Reshaping a nanobody against a bacterial glycosyltransferase-like protein

The starting design is a nanobody that rests all three of its binding loops, CDR1 to CDR3, and part of its framework against a bacterial glycosyltransferase 2-like domain-containing protein. Every structure here, like every gain, loss or tie, is a computed estimate rather than a measurement.

Target sequence: MKIDIIIPVYNESLYIEAFLNDLLREKTSLNSIRKIIIVDDGSKDSTKDIIKNFKDNKIVLISYSVNQGKGYAMRIGLERAKKFQADGVIFIDGDGQHNPKHLAKLIKSLENNSLIFGFRKLTKNTPYFRRLGNIIIKYLFRTFFNIKRHDLLCGFMAIRSELFSKIVWESNDYGVEVEISAIVAKKRISFKEILIDTLYLDAKKGVSLIKAFFIFLKIPYWYFKYNENNQ

Starting nanobody: QVQLVESGGGLVQAGGSLRLSCAASGFTSHYADIHWYRQAPGKEREWVAAINLYLGLTHYADSVKGRFTISRDNAKNTVYLQMNSLKPEDTAVYYCNVMIRSGGFGNPDYWGQGTQVTVSS

In silico complex, binder last:
């Protein structure tokens, strides 16, 4: 199975070198990986130059001058993986949040599953009302789409090539993960969720709550959007 | 609701020093990156330096490396740019940018109004 990794990045000069070094140290997992497609989404810092300095033949850099958003960068990377005739892709954020050690889990799970989502564990330090908010969001999403997800916002996922034409999203910015889940629910696509760890979870404080609220408002929108497209 | 206020700009002679401040409000997570950019008249905005508020990691453009130092005071929600050995080509409006790293992908960024730095020869 020929798997490509897709890494969207924007202004990640602080993190990208250490992340790529850690990724390239996963030698066993890399035996299953053909290309590492890094999509530089119009970075204004030294991100592009840092990536260019890597001398690994698996690394493919796609860069353009104007930031278009994560969903756009993911589409660009996926189109390149299609040109490589990849049998599957793994999306990983290039911000150092996802430990590359989890690649082995995704690769193994992709052998028996066409779609895999990563999910993040709530920490012991997560306030009770934020945990309740997460429960409410999950129940609301289940009510609208009749699908159960542990984590609607995790960007760590794997997709086999037979699903490339079925999972087609329109979002250019954040929220693309929730849109993908809406598409998956509408088309009744089977999936598996795997637990991953992350390095920085305090984003669940005030700013995360505000973002979660806006995603909450988008759930009815995607419900109606994809019911129209089902005709 | 995210607000960034730059300050500390002014007129200085070549070889002098200035310290810029970026006071940030409207978010409570230290999980954010602060960037400094600058724009000279008639030129494209260029990146200068960055700091991660959580880990304190820093990165600099080659044109300012060794002369500028970015630092943070998380208690005051403020990032500083210490500019030493200033040259006339450092003359620009300096902008603070914050990229807030929240759950999921698609991290929004926000800009300040800018502060003028003028370096006379």
């Amino acid at each position: 199975m020929k798997i490509d990794i897709i890494i969207p990045v924007y202004n990640e000069s602080l993190y990208i070198e250490a992340f790529l070094n850690d990724l390239l140290r996963e030698k066993t997992s890399l035996n299953s990986i053909r290309k590492i497609i890094i999509v530089d989404d119009g970075s204004k810092d030294s991100t592009k130059d840092i990536i260019k300095n890597f001398k690994d033949n698996k690394i493919v850099l796609i860069s353009y001058s104007v930031n278009q958003g994560k969903g756009y960068a993911m589409r660009i990377g996926l189109e390149r993986a299609k040109k490589f005739q990849a049998d599957g892709v793994i999306f990983i954020d290039g911000d150092g949040q996802h430990n590359p050690k989890h690649l082995a889990k995704l690769i193994k799970s992709l052998e028996n599953n066409s779609l895999i989502f990563g999910f993040r564990k709530l920490t012991k330090n997560t306030p009770y009302f934020r945990r309740l908010g997460n429960i409410i969001i999950k129940y609301l999403f289940r009510t609208f789409f009749n699908i159960k997800r542990h984590d609607l916002l995790c960007g760590f996922m794997a997709i086999r090539s037979e699903l490339f034409s079925k999972i087609v999203w329109e979002s250019n910015d954040y929220g693309v993960e929730v849109e993908i889940s809406a598409i998956v629910a509408k088309k009744r696509i089977s999936f598996k969720e795997i637990l991953i760890d992350t390095l920085y979870l305090d984003a669940k404080k005030g700013v995360s709550l505000i973002k979660a609220f806006f995603i909450f408002l988008k759930i009815p929108y995607w419900y109606f959007k994809y019911n129209e497209n089902n005709q | 609701q995210v607000q960034l206020v730059e300050s500390g700009g002014g007129l200085v002679q070549a070889g002098g020093s200035l310290r810029l401040s970026c006071a940030a409000s409207g978010f409570t997570s230290h999980y954010a990156d602060i960037h400094w950019y600058r724009q000279a008249p008639g030129k494209e905005r260029e990146w200068v330096a960055a700091i991660n508020l959580y880990l304190g990691l820093t990165h600099y453009a080659d044109s300012v490396k060794g002369r500028f130092t970015i630092s943070r005071d998380n208690a005051k929600n403020t990032v500083y740019l210490q500019m030493n050995s200033l040259k006339p080509e450092d003359t620009a409006v300096y902008y603070c940018n914050v990229m807030i790293r929240s759950g999921g992908f698609g991290n929004p960024d926000y800009w300040g109004q800018g502060t003028q730095v003028t370096v006379s020869s």

Residues are numbered sequentially along each chain, not by an antibody scheme. The nanobody's Asp33, Ala50 and Asn52 gather around the target's Leu14 and Tyr15, its framework lies against target residues Lys44 to Ser46, and CDR3 reaches the target's Glu12, Lys70 and Lys211. Each mutant makes its replacements in the nanobody, starting from the best design so far, and is carried forward only if it ranks higher.

What does Arg101→Asn do in CDR3, where the arginine forms a salt bridge with the target's Glu12? The mutant ranks lower than the start, and the model cannot place it reliably. Asparagine is shorter and neutral, so losing the charge pair is a likely cause.

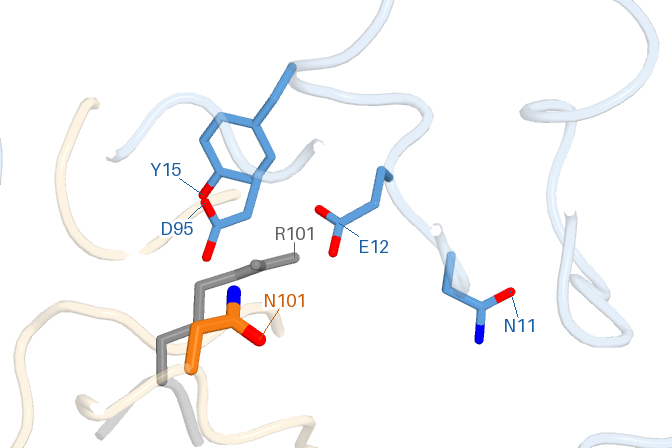
Arg101→Asn laid onto the earlier pose, with the old side chain gray, the new one orange and target residues, including Glu12 and Tyr15, blue. Here and below, any dashes link polar atoms that lie close in one sampled model; the text follows the consensus of the predictions, so the two can differ.

How does Asp33→Ser fare, given that this CDR1 aspartate touches the target's Leu14 and hydrogen-bonds to its Tyr15? By the model, binding becomes less likely. No dependable pose emerges, but serine may be too short to reach the tyrosine.

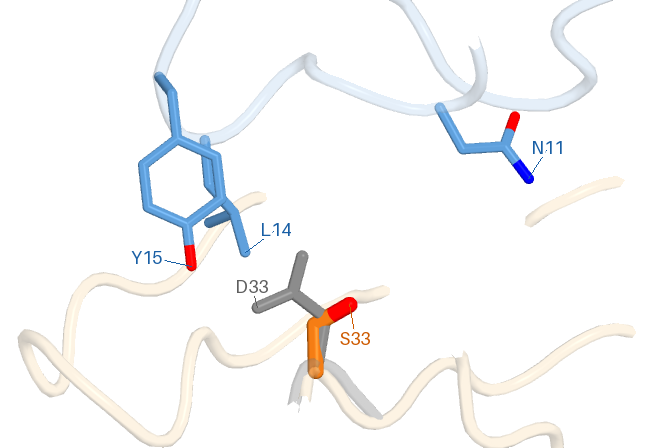
Asp33→Ser laid onto the earlier pose, beside the target's Asn11, Leu14 and Tyr15.

What about Tyr54→Asp in CDR2 together with Asp109→Ser in CDR3? The old residues only graze the target's Asp202 and Tyr10, respectively. The ranking is about the same, and neither replacement is kept. Neither new side chain holds a steady contact, suggesting that both positions are peripheral in this pose.

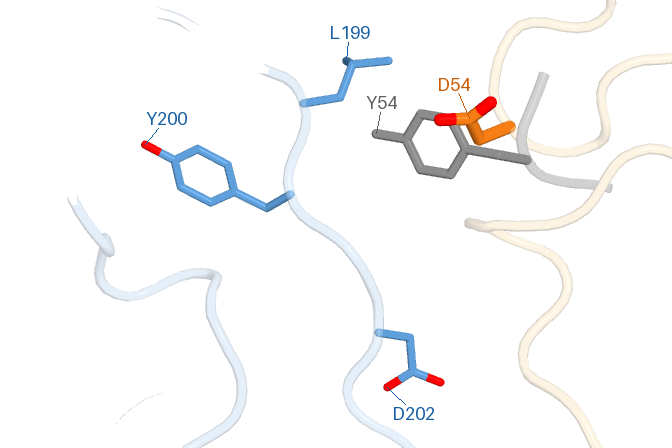
Tyr54→Asp with the target's Leu199, Tyr200 and Asp202.

What happens when Tyr31→Ser is paired with Arg101→Tyr? Tyr31 in CDR1 leans on the target's Ala203, while Arg101 pairs with its Glu12. This mutant ranks lower, and its placement is uncertain. The missing salt bridge could again be responsible, though the effects of the two replacements cannot be separated.

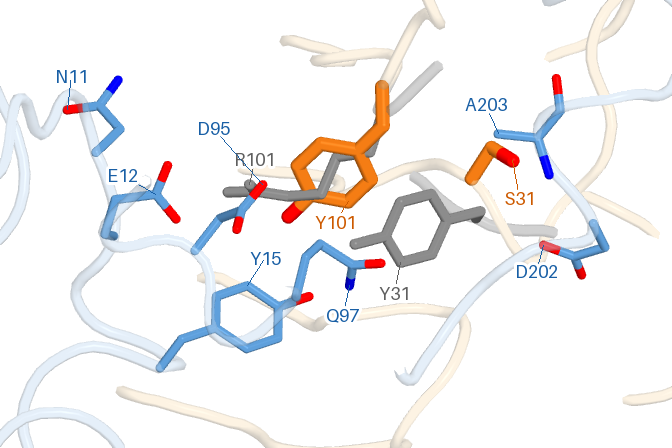
Tyr31→Ser and Arg101→Tyr laid onto the earlier pose, with target residues including Glu12 and Ala203.

How does the model treat Asn52→His, at a CDR2 position that hydrogen-bonds to the target's Tyr15? It judges the mutant less likely to bind and finds no convincing pose. Histidine can form hydrogen bonds too, but its ring may not fit where the small amide does.

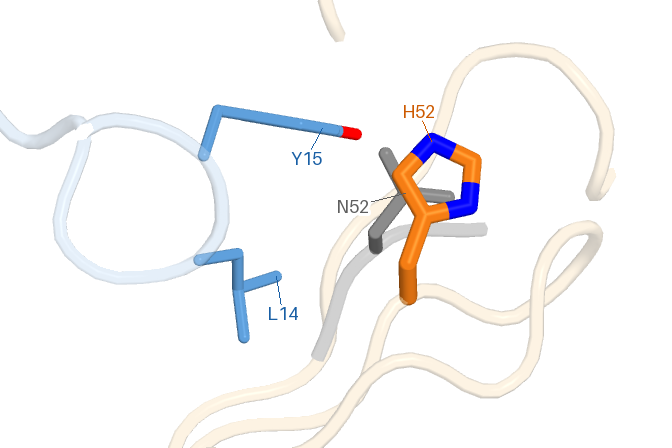
Asn52→His beside the target's Leu14 and Tyr15.

What comes of Leu57→Tyr in CDR2, where the leucine brushes the target's Leu14? The design drops in rank. With no trustworthy pose, the cause is unclear, although a large ring with a polar tip could be awkward beside a hydrophobic side chain.

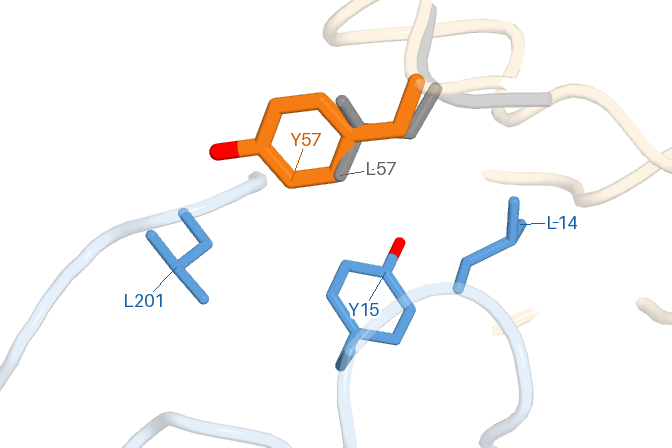
Leu57→Tyr with the target's Leu14, Tyr15 and Leu201.

And Leu57→Ile, at that same light contact with the target's Leu14? It also ranks lower and cannot be placed with confidence. Isoleucine matches leucine in size and greasiness but branches closer to the backbone, so shape may matter here more than bulk alone.

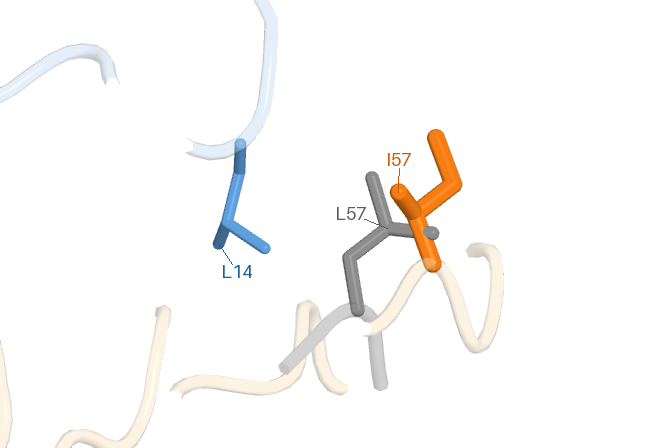
Leu57→Ile next to the target's Leu14.

What follows from Phe105→Asp in CDR3, where the ring lies against the target's Pro8 and Lys70? The ranking is essentially unchanged, so phenylalanine stays. The aspartate sits against the target's Lys211 instead, with a backbone hydrogen bond. The loop may be trading one set of contacts for another of similar worth.

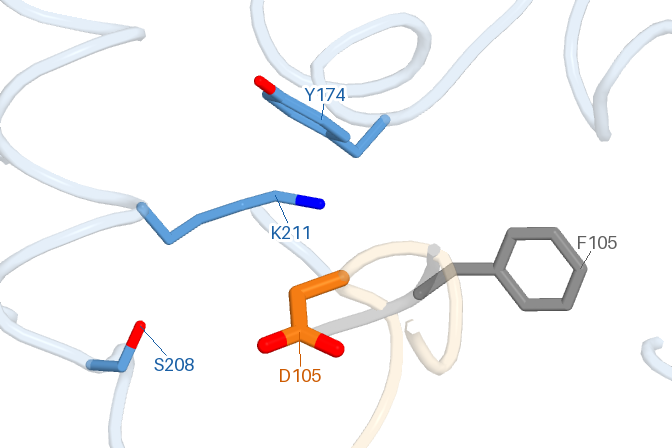
Phe105→Asp, with the old binder laid onto the new pose, near the target's Tyr174, Ser208 and Lys211.

What does Pro108→Asp do at a CDR3 position with no lasting target contact? The mutant ranks higher and becomes the best design so far. Asp108 forms a salt bridge with the target's Lys211, while the nanobody's Phe105 leaves target residues Pro8 and Lys70 for Leu153, Gly175 and Val207. The new charge pair is the likeliest explanation, though removing a rigid proline may also let the loop settle differently.

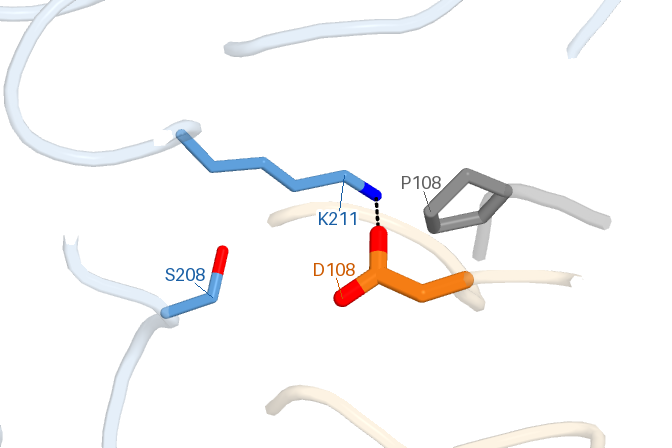
Pro108→Asp beside the target's Ser208 and Lys211.

With Asp108 in place, what is the effect of Ser102→Gly? This CDR3 serine now only skims the target's Arg130 and Gly206. The mutant is about as likely to bind, by the model, and serine is retained. Glycine keeps the same faint contacts, so the hydroxyl seems to add little at this stage. Elsewhere, the nanobody's Tyr31 gains a hydrogen bond to the backbone of target Asn125, and its Phe105 loses touch with target Lys211.

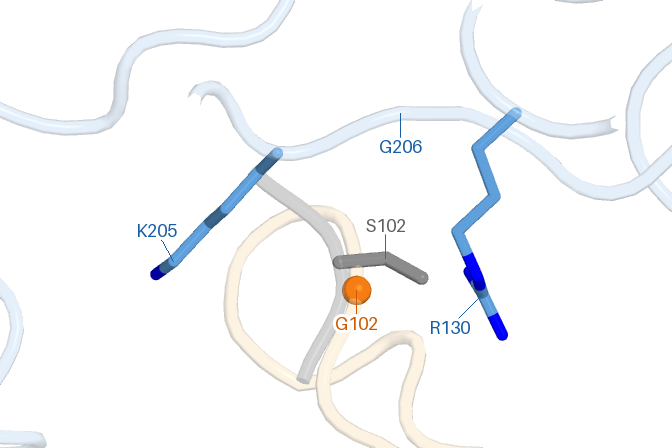
Ser102→Gly with the target's Arg130, Lys205 and Gly206.

How about Asn52→Gln, where the asparagine both hydrogen-bonds to the target's Tyr15 and rests against it? This mutant ranks far lower, with no reliable pose. Glutamine offers the same amide one carbon farther out. Taken with the histidine result, that suggests a snug site that needs the polar group at asparagine's distance.

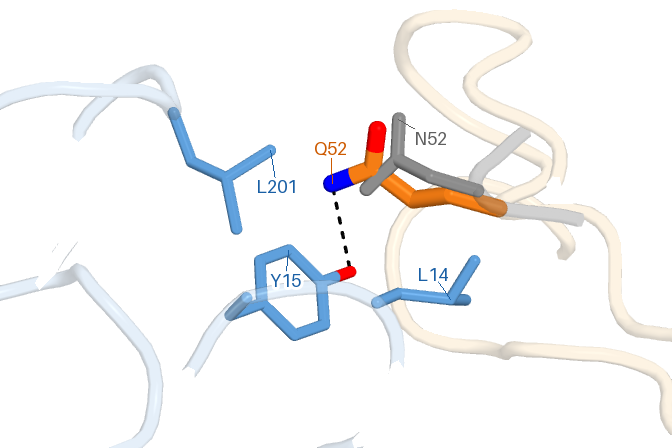
Asn52→Gln with the target's Leu14, Tyr15 and Leu201.

What happens with Gly104→Lys in CDR3, where glycine lightly touches the target's Lys70, Leu153 and Glu177? Predicted binding becomes less likely, and the pose is unresolved. A long positive side chain may crowd this spot or be repelled by that target lysine, and the loop may also need glycine's flexibility.

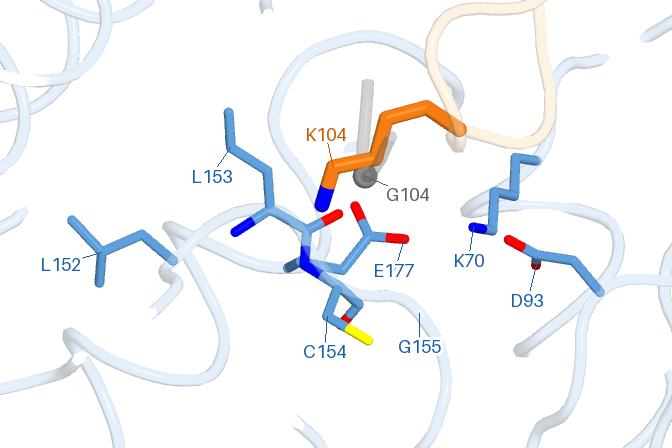
Gly104→Lys laid onto the earlier pose, with target residues including Lys70, Leu153 and Glu177.

Where does Leu57→Phe land, now that the leucine lies against the target's Tyr15? It ranks below the best design so far. The ring keeps that contact, while the nanobody's Phe105 parts from the target's Gly175. These contacts do not clearly explain the drop, but it fits a preference for leucine's shape.

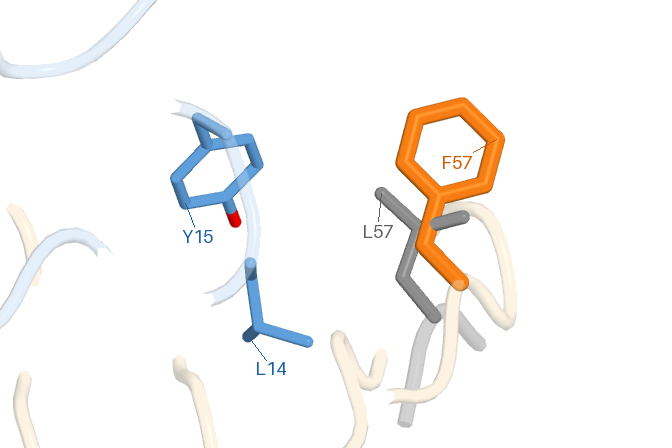
Leu57→Phe beside the target's Leu14 and Tyr15.

What of Leu57→Val combined with Gly104→Arg? The leucine meets the target's Tyr15, and the glycine grazes its Lys70, Leu153 and Glu177. The model finds this mutant far less likely to bind and cannot settle on a pose. Each replacement resembles an earlier unfavorable one, so both may contribute, in unknown shares.

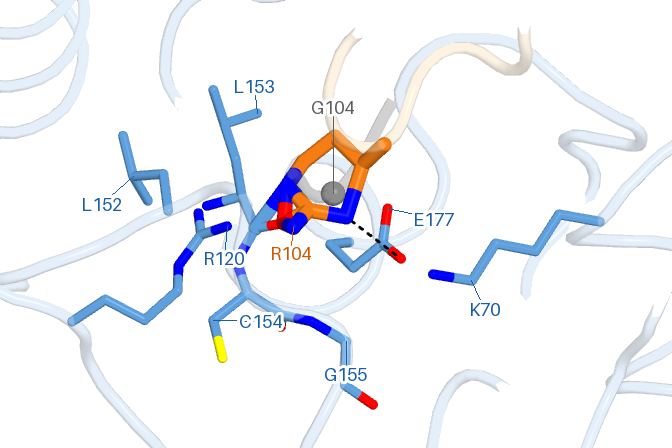
Gly104→Arg among target residues including Lys70, Arg120, Leu153 and Glu177.

How does Tyr54→Lys play out, with the tyrosine just brushing the target's Tyr200 and Asp202? The ranking rises, and Lys54 joins Asp108 in the best design so far. The lysine makes no steady contact. The nanobody's Tyr31 now meets target Tyr200, while its Tyr37 and Phe105 lose target Lys44 and Gly175, respectively. None of this clearly explains the gain. Longer-range attraction to the target's Asp202 is possible, although aspartate here, paired with Asp109→Ser, carried no evident penalty.

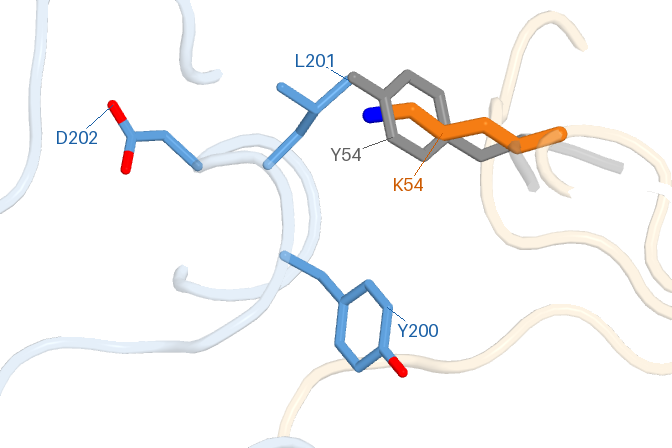
Tyr54→Lys with the target's Tyr200, Leu201 and Asp202.

What do His59→Gln in CDR2 and Gly106→Met in CDR3 do together? The histidine touches the target's Ser13 and Ile50 and hydrogen-bonds to its Ser46, while the glycine only just reaches its Lys211. By the model, the mutant is more likely to bind, and both replacements are kept.

The pose shifts. Gln59 lies against the target's Ser13, Leu14 and Ile50, and Met106 rests on its Tyr174 and Lys211, with a backbone hydrogen bond to that lysine. Lys54 now forms a salt bridge with target Asp202. The nanobody's Tyr31 moves from target Tyr200 and Leu201 to Ala203, its Trp47 gains contact with target Ser46, and its Met99 loses target Asn11. Methionine's flexible, nonpolar chain plausibly suits an aromatic ring and a lysine's hydrocarbon stem, but neither replacement can be credited alone.

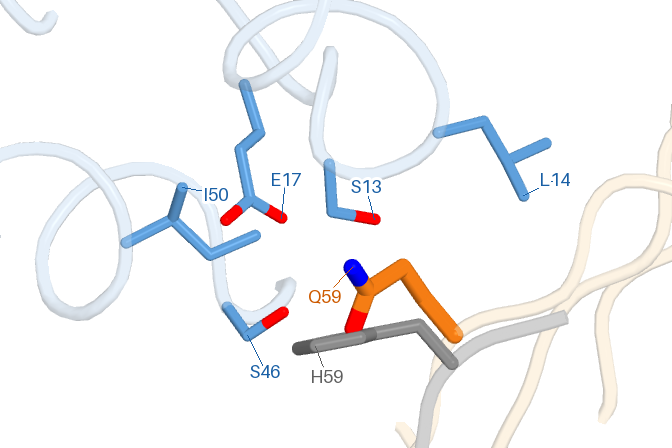
His59→Gln with target residues including Ser13, Leu14, Ser46 and Ile50.

What does Gly103→Arg do in CDR3, where glycine makes glancing contact with the target's Asp95, Gln97 and Ala203? It ranks lower, so glycine stays. The arginine presses against the target's Leu201 and Arg120, bringing like charges together. The nanobody's Lys54 loses its salt bridge and its Tyr31 leaves target Ala203. Those costs seem to outweigh Met106 reaching target Ile215 and the nanobody's Asp62 escaping the like charge of target Asp49.

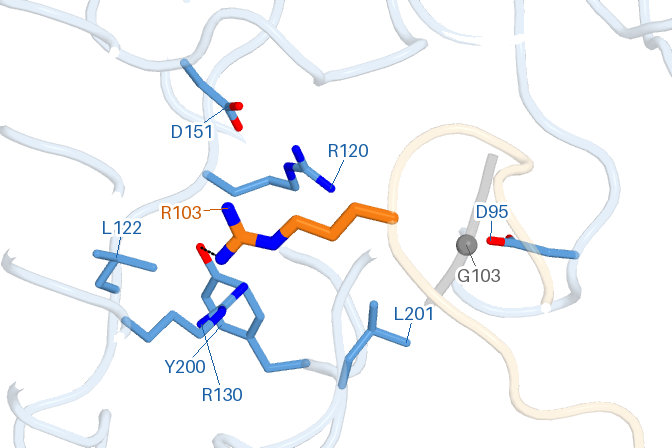
Gly103→Arg among target residues including Asp95, Arg120 and Leu201.

The best design overall carries Tyr54→Lys, His59→Gln, Gly106→Met and Pro108→Asp. It ranks far higher than the start, and its interface is predicted with moderate confidence.

Final nanobody: QVQLVESGGGLVQAGGSLRLSCAASGFTSHYADIHWYRQAPGKEREWVAAINLKLGLTQYADSVKGRFTISRDNAKNTVYLQMNSLKPEDTAVYYCNVMIRSGGFMNDDYWGQGTQVTVSS

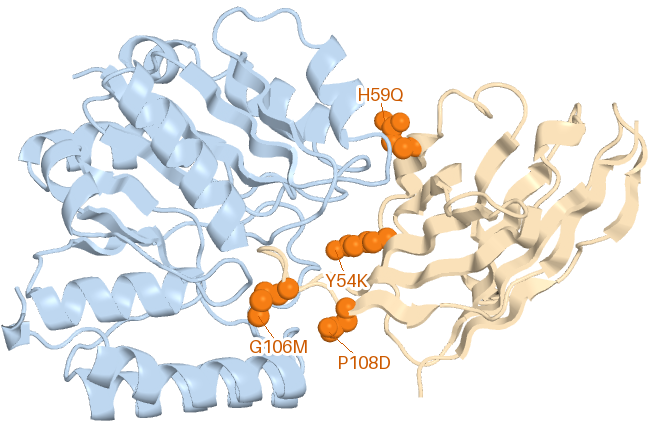
The whole final complex, with the target pale blue, the nanobody pale orange and the side chains that differ from the start as orange spheres.

The predictions favor a close fit around the target's Leu14 and Tyr15. On the binder, that means short hydrogen-bonding side chains at Asp33 and Asn52, with leucine at position 57. Beside this patch, the binder's Gln59 covers target Ser13 and Ile50, and its framework Trp47 lies on target Asp45 and Ser46.

They also favor matched charges: an acid at binder position 108 facing the target's Lys211 and Arg130, and a lysine at 54 near its Asp202. Arginine is preferred at binder position 101, although in the final pose it rests on target Tyr15 and bonds backbone to backbone with target Lys204 instead of pairing with Glu12. A nonpolar methionine at 106, against the target's Tyr174, is favored at least alongside Gln59, while binder positions 102 and 105 appear more forgiving.

What the predictions discourage in the binder is shortening Asp33, enlarging Asn52, exchanging Leu57 for an aromatic or beta-branched residue, or removing the charge of Arg101. They also weigh against long positive side chains at Gly103 and Gly104, where the target already presents Arg120 and Lys70.